# A nanobody against a cyclic-phosphate processing receiver domain

The target, a cyclic-phosphate processing receiver domain-containing protein from Bacillales: MSLNVFLDDARPCPAGFTAARNFAECILLLEEFEVNVLSLDHDLGENKTGYDVAQWLVNHTRWPNEVFLHSSSLASRDKMYQLLVRHAPGHVTVHPGPIS

The starting nanobody: DVQLQASGGGSVQAGGSLRLSCVASQNISLFYVRGWYRQVPGSQRERVALIFNDVTEYAGSVEGRFTISRDNAKNSIYLQMNNLKPEDSAVYYCRARSDREYWGQGTQVTVSS

Folding the sequences together gives this model.
Amino acid sequence: MSLNVFLDDARPCPAGFTAARNFAECILLLEEFEVNVLSLDHDLGENKTGYDVAQWLVNHTRWPNEVFLHSSSLASRDKMYQLLVRHAPGHVTVHPGPIS
Amino acid sequence: DVQLQASGGGSVQAGGSLRLSCVASQNISLFYVRGWYRQVPGSQRERVALIFNDVTEYAGSVEGRFTISRDNAKNSIYLQMNNLKPEDSAVYYCRARSDREYWGQGTQVTVSS
Repeated sequence: MSLNVFLDDARPCPAGFTAARNFAECILLLEEFEVNVLSLDHDLGENKTGYDVAQWLVNHTRWPNEVFLHSSSLASRDKMYQLLVRHAPGHVTVHPGPIS
Repeated sequence: DVQLQASGGGSVQAGGSLRLSCVASQNISLFYVRGWYRQVPGSQRERVALIFNDVTEYAGSVEGRFTISRDNAKNSIYLQMNNLKPEDSAVYYCRARSDREYWGQGTQVTVSS
């Protein structure tokens, strides 16, 4: 059974999701578990961001099936979206905005 | 600097139950993915069960029969193994991982027909 991961340093995690509270936790979950849905915030309250997670995905083969972007910053979402959509494998769906 | 000690192995007949324990030498933060792996001589070590906080994942061959759990106050994880089969016979290792990984020395489980 695969995981749904919500990367956000502060917001409550949606039902059916596992929270990752920082960059290191998100990478650990992507490496160790099978991830179905990944929803990214940009600002994580640390020197790493959701953009760094997007770059990690581009450089590795451990993609979730779907990626959503729930950052409130349009500029940050667009940067992550453009990076991800350009490099995502064919079976991966990248959404430019949040779940629902 | 973290040492893991696995215990609780033994011999049982098919259909029996065992409970494995793995104790860490010091307090492990909630950031560790912890799990159980098993190895039969001549084969690669295979993942059996993982836990991160309250999230669990199991190998298909053990799902519904095995349950991983944790007790952070005791720096421990457990593997409850029910309805054991001869195919479950192996050395079982516990693992803890964050930016580094740590392995226990293993505990033998033998299931006879």

The target's site combines a helix bearing acidic Glu25, Glu31 and Glu32 with a nonpolar patch of Leu28, Leu29 and Phe33. Its strands contribute Leu3 and Thr18, and its loops add Met1 and Glu34. Numbering runs sequentially along each chain, without an antibody scheme, and residues below belong to the nanobody unless assigned to the target.

All structures and effects on binding are computed, with none measured experimentally. Each variant is built on and compared with the template, the best design so far.

## The contacts around target Glu32

What happens with proline in place of Leu50 in CDR2 and asparagine in place of Arg95 in CDR3?

Result: The variant ranks worse. Pro50 still touches target Phe33, but Asn95 loses arginine's salt bridge to target Glu32. Neighboring contacts shift too: Tyr37 gains a hydrogen bond to that glutamate, while Val33 leaves both target residues.

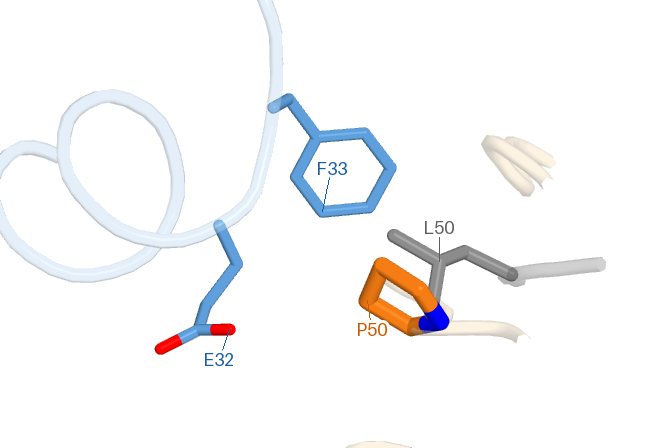
Proline in place of Leu50 near target Glu32 and Phe33, with the old side chain gray, the new one orange and target residues blue. The close-ups each come from a single predicted structure, whose polar contacts are dashed; the description keeps to bonds found in a majority of the models.

How about tyrosine in place of Arg95 and glycine in place of Ser98?

Result: Binding is predicted to suffer. Tyr95 hydrogen-bonds to target Glu32, but a neutral hydroxyl is probably a poor substitute for a positive charge. Position 98 only grazes target Leu28 either way.

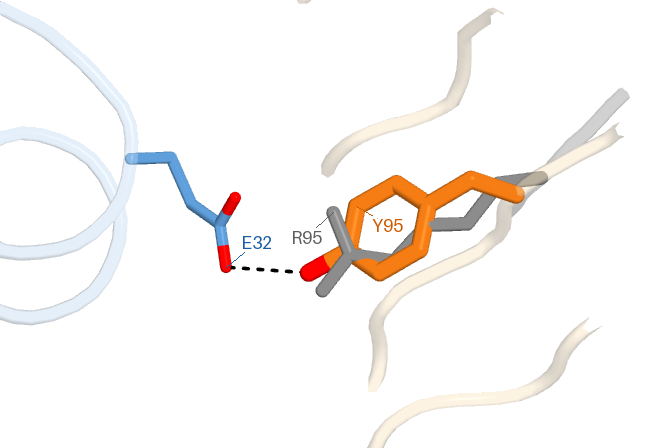
Tyrosine in place of Arg95, with target Glu32.

What does lysine do in place of both Phe31 in CDR1 and Arg97 in CDR3?

Result: The ranking is about level, and the template stays. Lys97 keeps the salt bridges to target Glu31 and Glu32 without arginine's packing on target Leu28, suggesting that charge matters most here. Lys31 gives up the ring's contact with target Glu25.

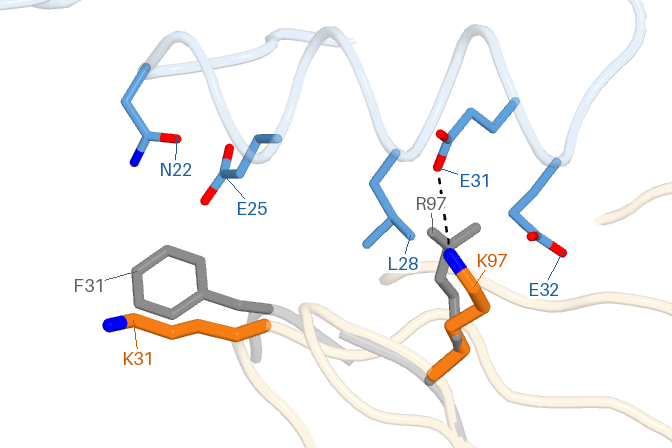
Lysine in place of Arg97 and Phe31, with target Glu25, Leu28, Glu31 and Glu32.

## CDR2 and the surface around target Phe33

What comes of alanine in place of Phe31 and glutamine in place of Glu57?

Result: This pair ranks better and becomes the template. Glu57 simply rested against target Phe33, whereas Gln57 also packs against target Met1 and Glu34 and hydrogen-bonds to their backbone. An amide can donate hydrogen bonds and brings no negative charge to this acidic site, which may explain the gain. Ala31, which loses the packing on target Glu25, could also contribute.

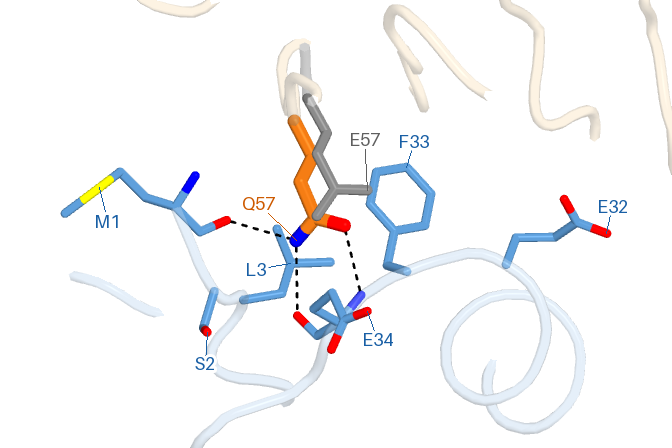
Glutamine in place of Glu57, with target Met1, Phe33 and Glu34.

And tyrosine in place of Phe52, with proline in place of Val55?

Result: The changes are predicted to improve binding, and both carry forward. The ring at 52 stays on target Leu29 and Phe33 while trading target Glu25 for Thr18. Pro55 touches target Leu3 and Thr18 as valine did and may stiffen the loop, though the credit cannot be divided.

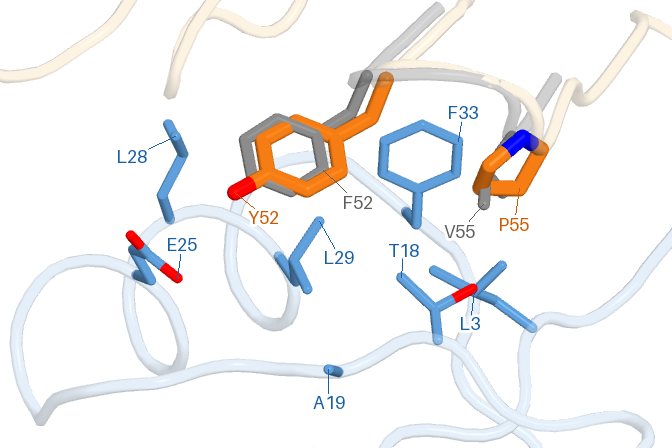
Tyrosine in place of Phe52 and proline in place of Val55, with target Leu3, Thr18, Leu29 and Phe33.

How do leucine in place of Ile51 and threonine in place of Gln57 fare?

Result: They rank far worse. Thr57 retains only the contact with target Phe33, apparently too short for glutamine's backbone hydrogen bonds. Position 51 loses a marginal touch on the same ring.

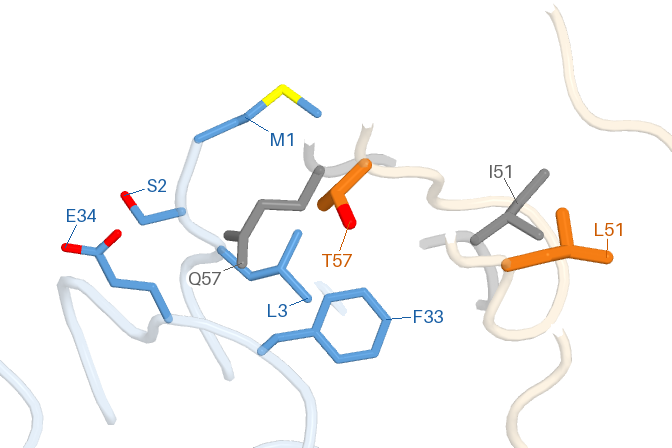
Threonine in place of Gln57 and leucine in place of Ile51, with target Met1, Phe33 and Glu34.

## Along the acidic helix

What about asparagine in place of Arg95 and histidine in place of Arg97?

Result: Predicted binding falls sharply, and no reliable complex emerges. The arginines supplied the salt bridges to target Glu31 and Glu32, which asparagine and a mostly neutral histidine are unlikely to replace.

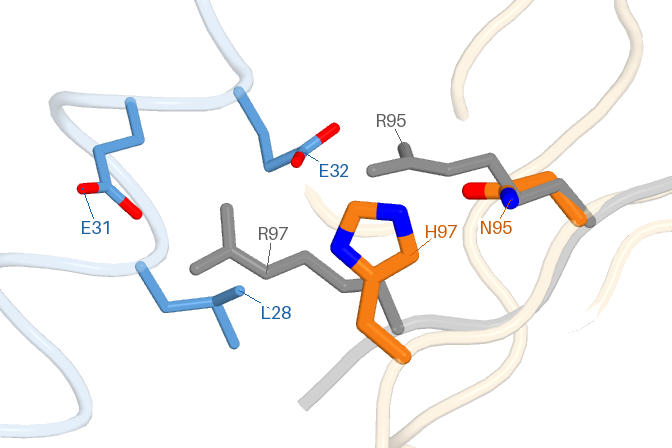
Histidine in place of Arg97 and asparagine in place of Arg95, overlaid on the template's pose by target Leu28, Glu31 and Glu32.

What follows from asparagine in place of Gln57 and alanine in place of Arg97?

Result: The variant ranks far worse, and its placement is uncertain. Alanine cannot pair with target Glu31 or Glu32, and the shorter amide at 57 may fall short of the target backbone.

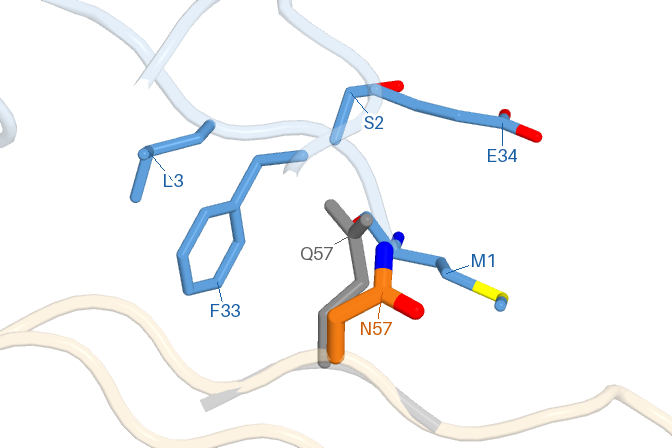
Asparagine in place of Gln57, overlaid on the template's pose by target Met1, Phe33 and Glu34.

What does lysine do in place of both Ala31 and Ser98?

Result: It ranks better, and both lysines join the template. Alanine hardly reached target Glu25, but Lys31 packs against it and forms a salt bridge. The earlier Lys31 made no such bridge, so context seems to matter. Lys98, like serine, only brushes target Leu28, although its charge may suit the acidic surroundings.

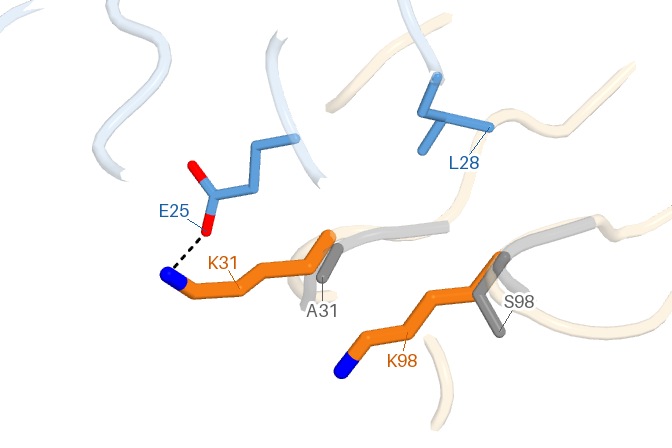
Lysine in place of Ala31 and Ser98, with target Glu25 and Leu28.

## The nonpolar patch and its charged rim

How does the design respond to threonine in place of Val33 in CDR1 and tryptophan in place of Tyr52?

Result: These changes are predicted to impair binding. Thr33 gains a hydrogen bond to target Glu32 but loses target Phe33. The larger Trp52 extends to target Glu25, possibly displacing Lys31, whose salt bridge disappears.

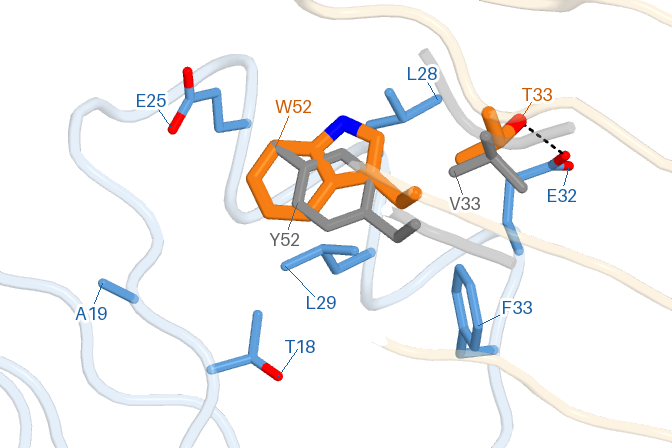
Tryptophan in place of Tyr52 and threonine in place of Val33, with target Glu25, Leu29, Glu32 and Phe33.

What about aspartate in place of Tyr52 and glycine in place of Arg97?

Result: The ranking drops steeply, with no trustworthy pose. Aspartate would put a negative charge where a ring covered target Leu29 and Phe33, and glycine removes the side chain that bridged target Glu31 and Glu32.

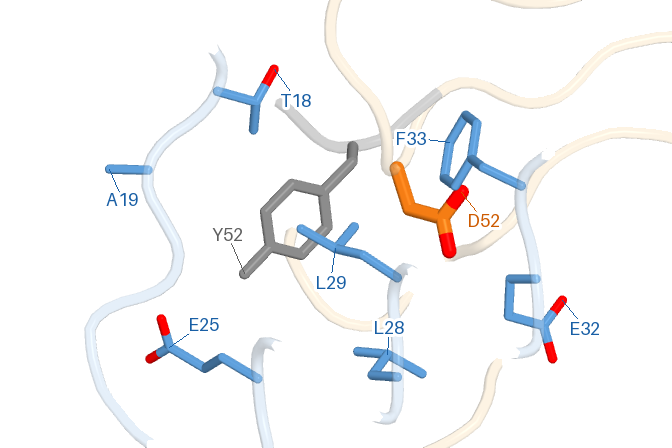
Aspartate in place of Tyr52, overlaid on the template's pose by target Glu25, Leu29 and Phe33.

What happens with alanine in place of Val33 and leucine in place of Gln57?

Result: This ranks far worse. Ala33 no longer reaches target Phe33. Leu57 still lies against target Met1 and Phe33 but loses the backbone hydrogen bonds, suggesting that bulk alone is insufficient there.

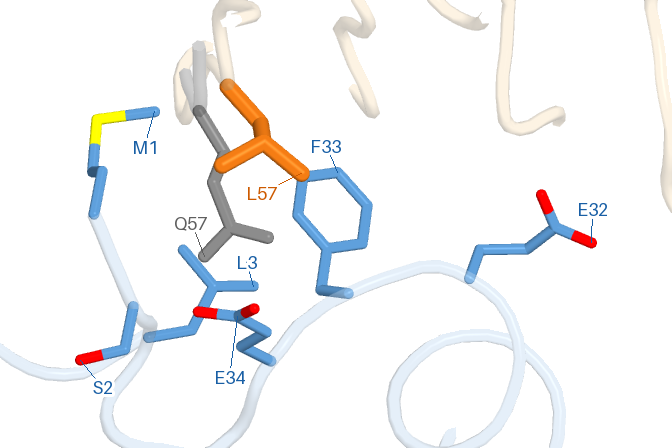
Leucine in place of Gln57, with target Met1, Phe33 and Glu34.

And arginine in place of Lys31, with asparagine in place of Arg95?

Result: Binding is predicted to be much poorer, and the complex cannot be placed reliably. Position 31 stays positive, so the missing charge opposite target Glu32 is the likelier cause.

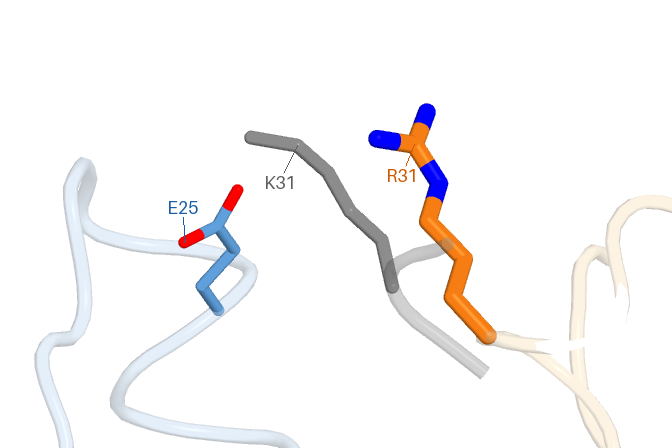
Arginine in place of Lys31, overlaid on the template's pose by target Glu25.

How do proline in place of Leu50 and arginine in place of Lys98 compare?

Result: They rank far worse, leaving no dependable contacts to read. The change at 98 preserves charge, while proline may distort the backbone where leucine met target Phe33.

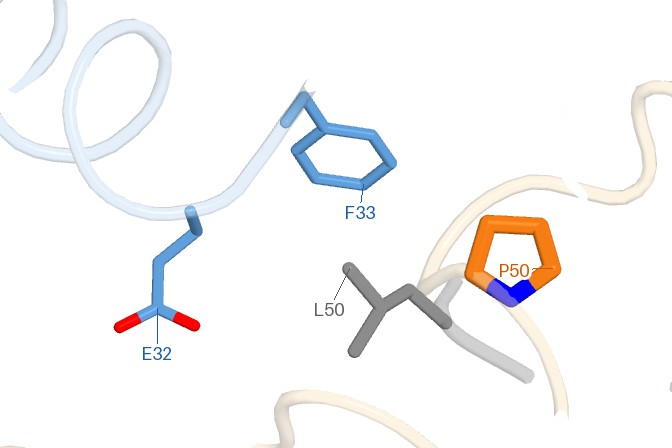
Proline in place of Leu50, overlaid on the template's pose by target Glu32 and Phe33.

## Position 52 and the surrounding loops

What comes of histidine in place of Tyr52 and isoleucine in place of Thr56?

Result: The pair is predicted to impair binding greatly. His52 keeps target Leu29 and Phe33 but loses target Thr18, and position 56 loses its faint contacts. The Lys31 salt bridge and Gln57's packing on target Glu34 also go.

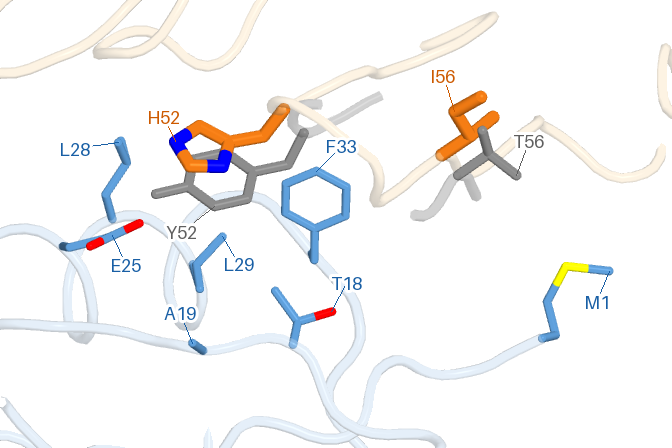
Histidine in place of Tyr52 and isoleucine in place of Thr56, with target Met1, Thr18, Leu29 and Phe33.

What about phenylalanine in place of Tyr52 and serine in place of Arg95?

Result: The variant ranks far worse. Phe52 preserves tyrosine's contacts, which points toward position 95. Serine loses the salt bridge to target Glu32, and the nanobody's Glu101 now sits near that same acid, probably repelling it.

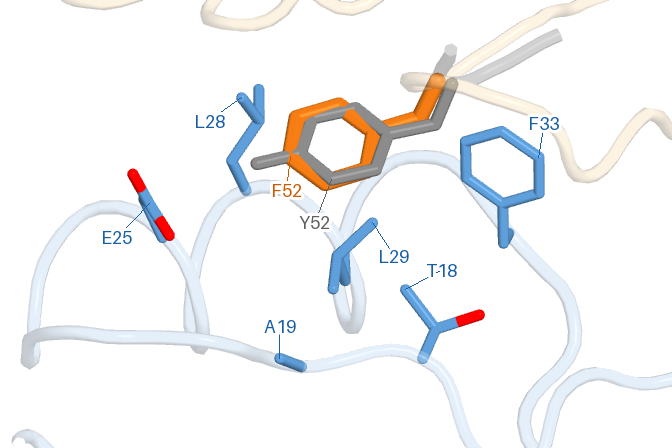
Phenylalanine in place of Tyr52, with target Thr18, Leu29 and Phe33.

How do isoleucine in place of Tyr52 and asparagine in place of Arg97 fare?

Result: Predicted binding is far weaker, with no convincing arrangement of the two proteins. Branched isoleucine may fit the nonpolar patch less well than a flat ring, and asparagine offers target Glu31 and Glu32 no charge.

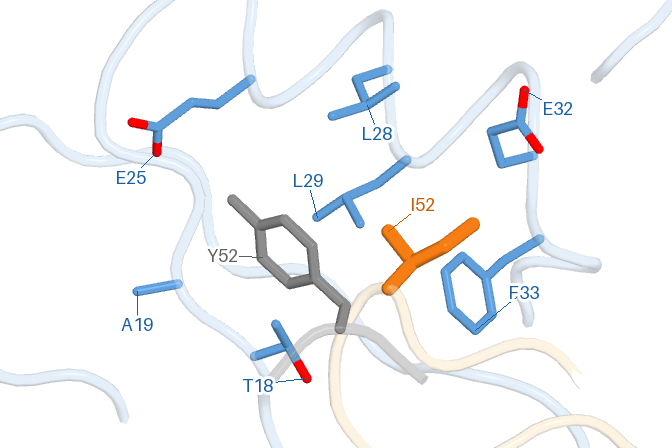
Isoleucine in place of Tyr52, overlaid on the template's pose by target Thr18, Leu29 and Phe33.

## Toward the target's N-terminus

What follows from leucine in place of Ile28 in CDR1 and glutamate in place of Gln57?

Result: It ranks far worse, and the pose is uncertain. Ile28 had no stable contact, though it may shape its loop. Glutamate removes the amide donor and returns a negative charge near target Glu34, a plausible penalty.

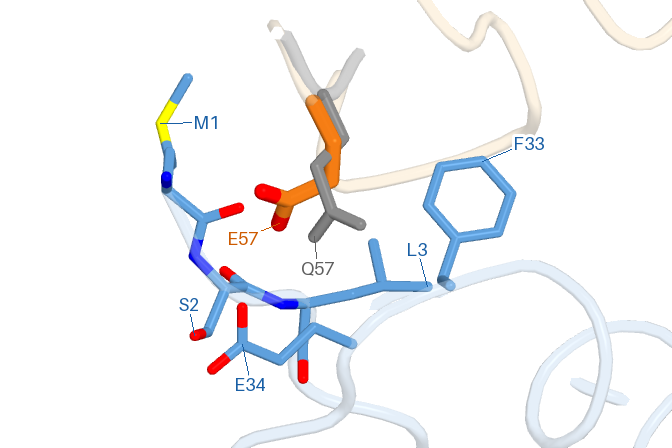
Glutamate in place of Gln57, overlaid on the template's pose by target Met1, Phe33 and Glu34.

What happens with histidine in place of Tyr52 and serine in place of Gln57?

Result: A large loss of binding is predicted. Ser57 hydrogen-bonds to the backbone of target Met1 but misses target Glu34. His52 trades target Thr18 for Glu25, the Lys31 salt bridge again disappears, and Pro55 leaves target Leu3.

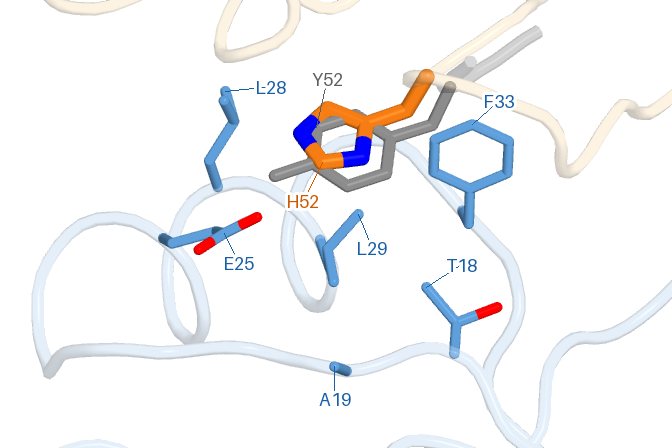
Histidine in place of Tyr52, with target Thr18, Glu25, Leu29 and Phe33.

## The whole interface

The best design overall: DVQLQASGGGSVQAGGSLRLSCVASQNISLKYVRGWYRQVPGSQRERVALIYNDPTQYAGSVEGRFTISRDNAKNSIYLQMNNLKPEDSAVYYCRARKDREYWGQGTQVTVSS

It carries Lys31, Tyr52, Pro55, Gln57 and Lys98, ranks far better than the start and has a confidently predicted interface.

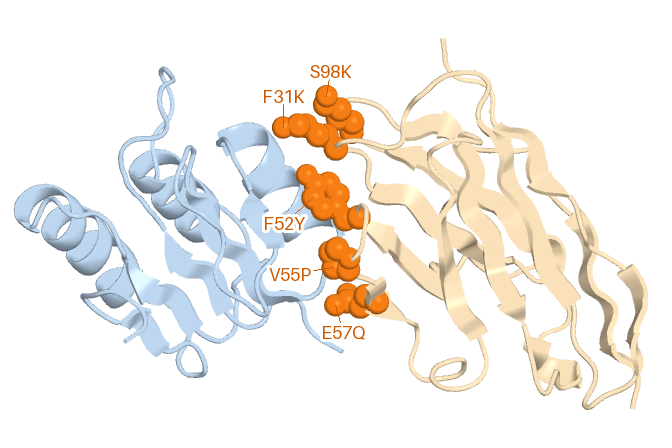
The final complex, with the target pale blue, the nanobody pale orange and side chains that differ from the start as orange spheres.

Because changes came in pairs, each position's role is an inference. The predictions favor positive side chains along the acidic helix: Arg95 for target Glu32, arginine or lysine at 97 for target Glu31 and Glu32, and Lys31 for target Glu25, perhaps helped by Lys98. They favor nonpolar cover for target Phe33 from Val33, Leu50 and a tyrosine-sized ring at 52, with Pro55 against target Leu3 and Thr18. At 57 they prefer glutamine, long and polar enough to bond to the backbone of target Met1 and Glu34.

The changes to avoid, by these predictions, are removing the charge at 95 or 97, putting proline at 50, making 33 smaller or polar, and making 57 shorter, nonpolar or acidic. At 52, variants with tryptophan, histidine or a nonaromatic side chain all rank below the tyrosine template.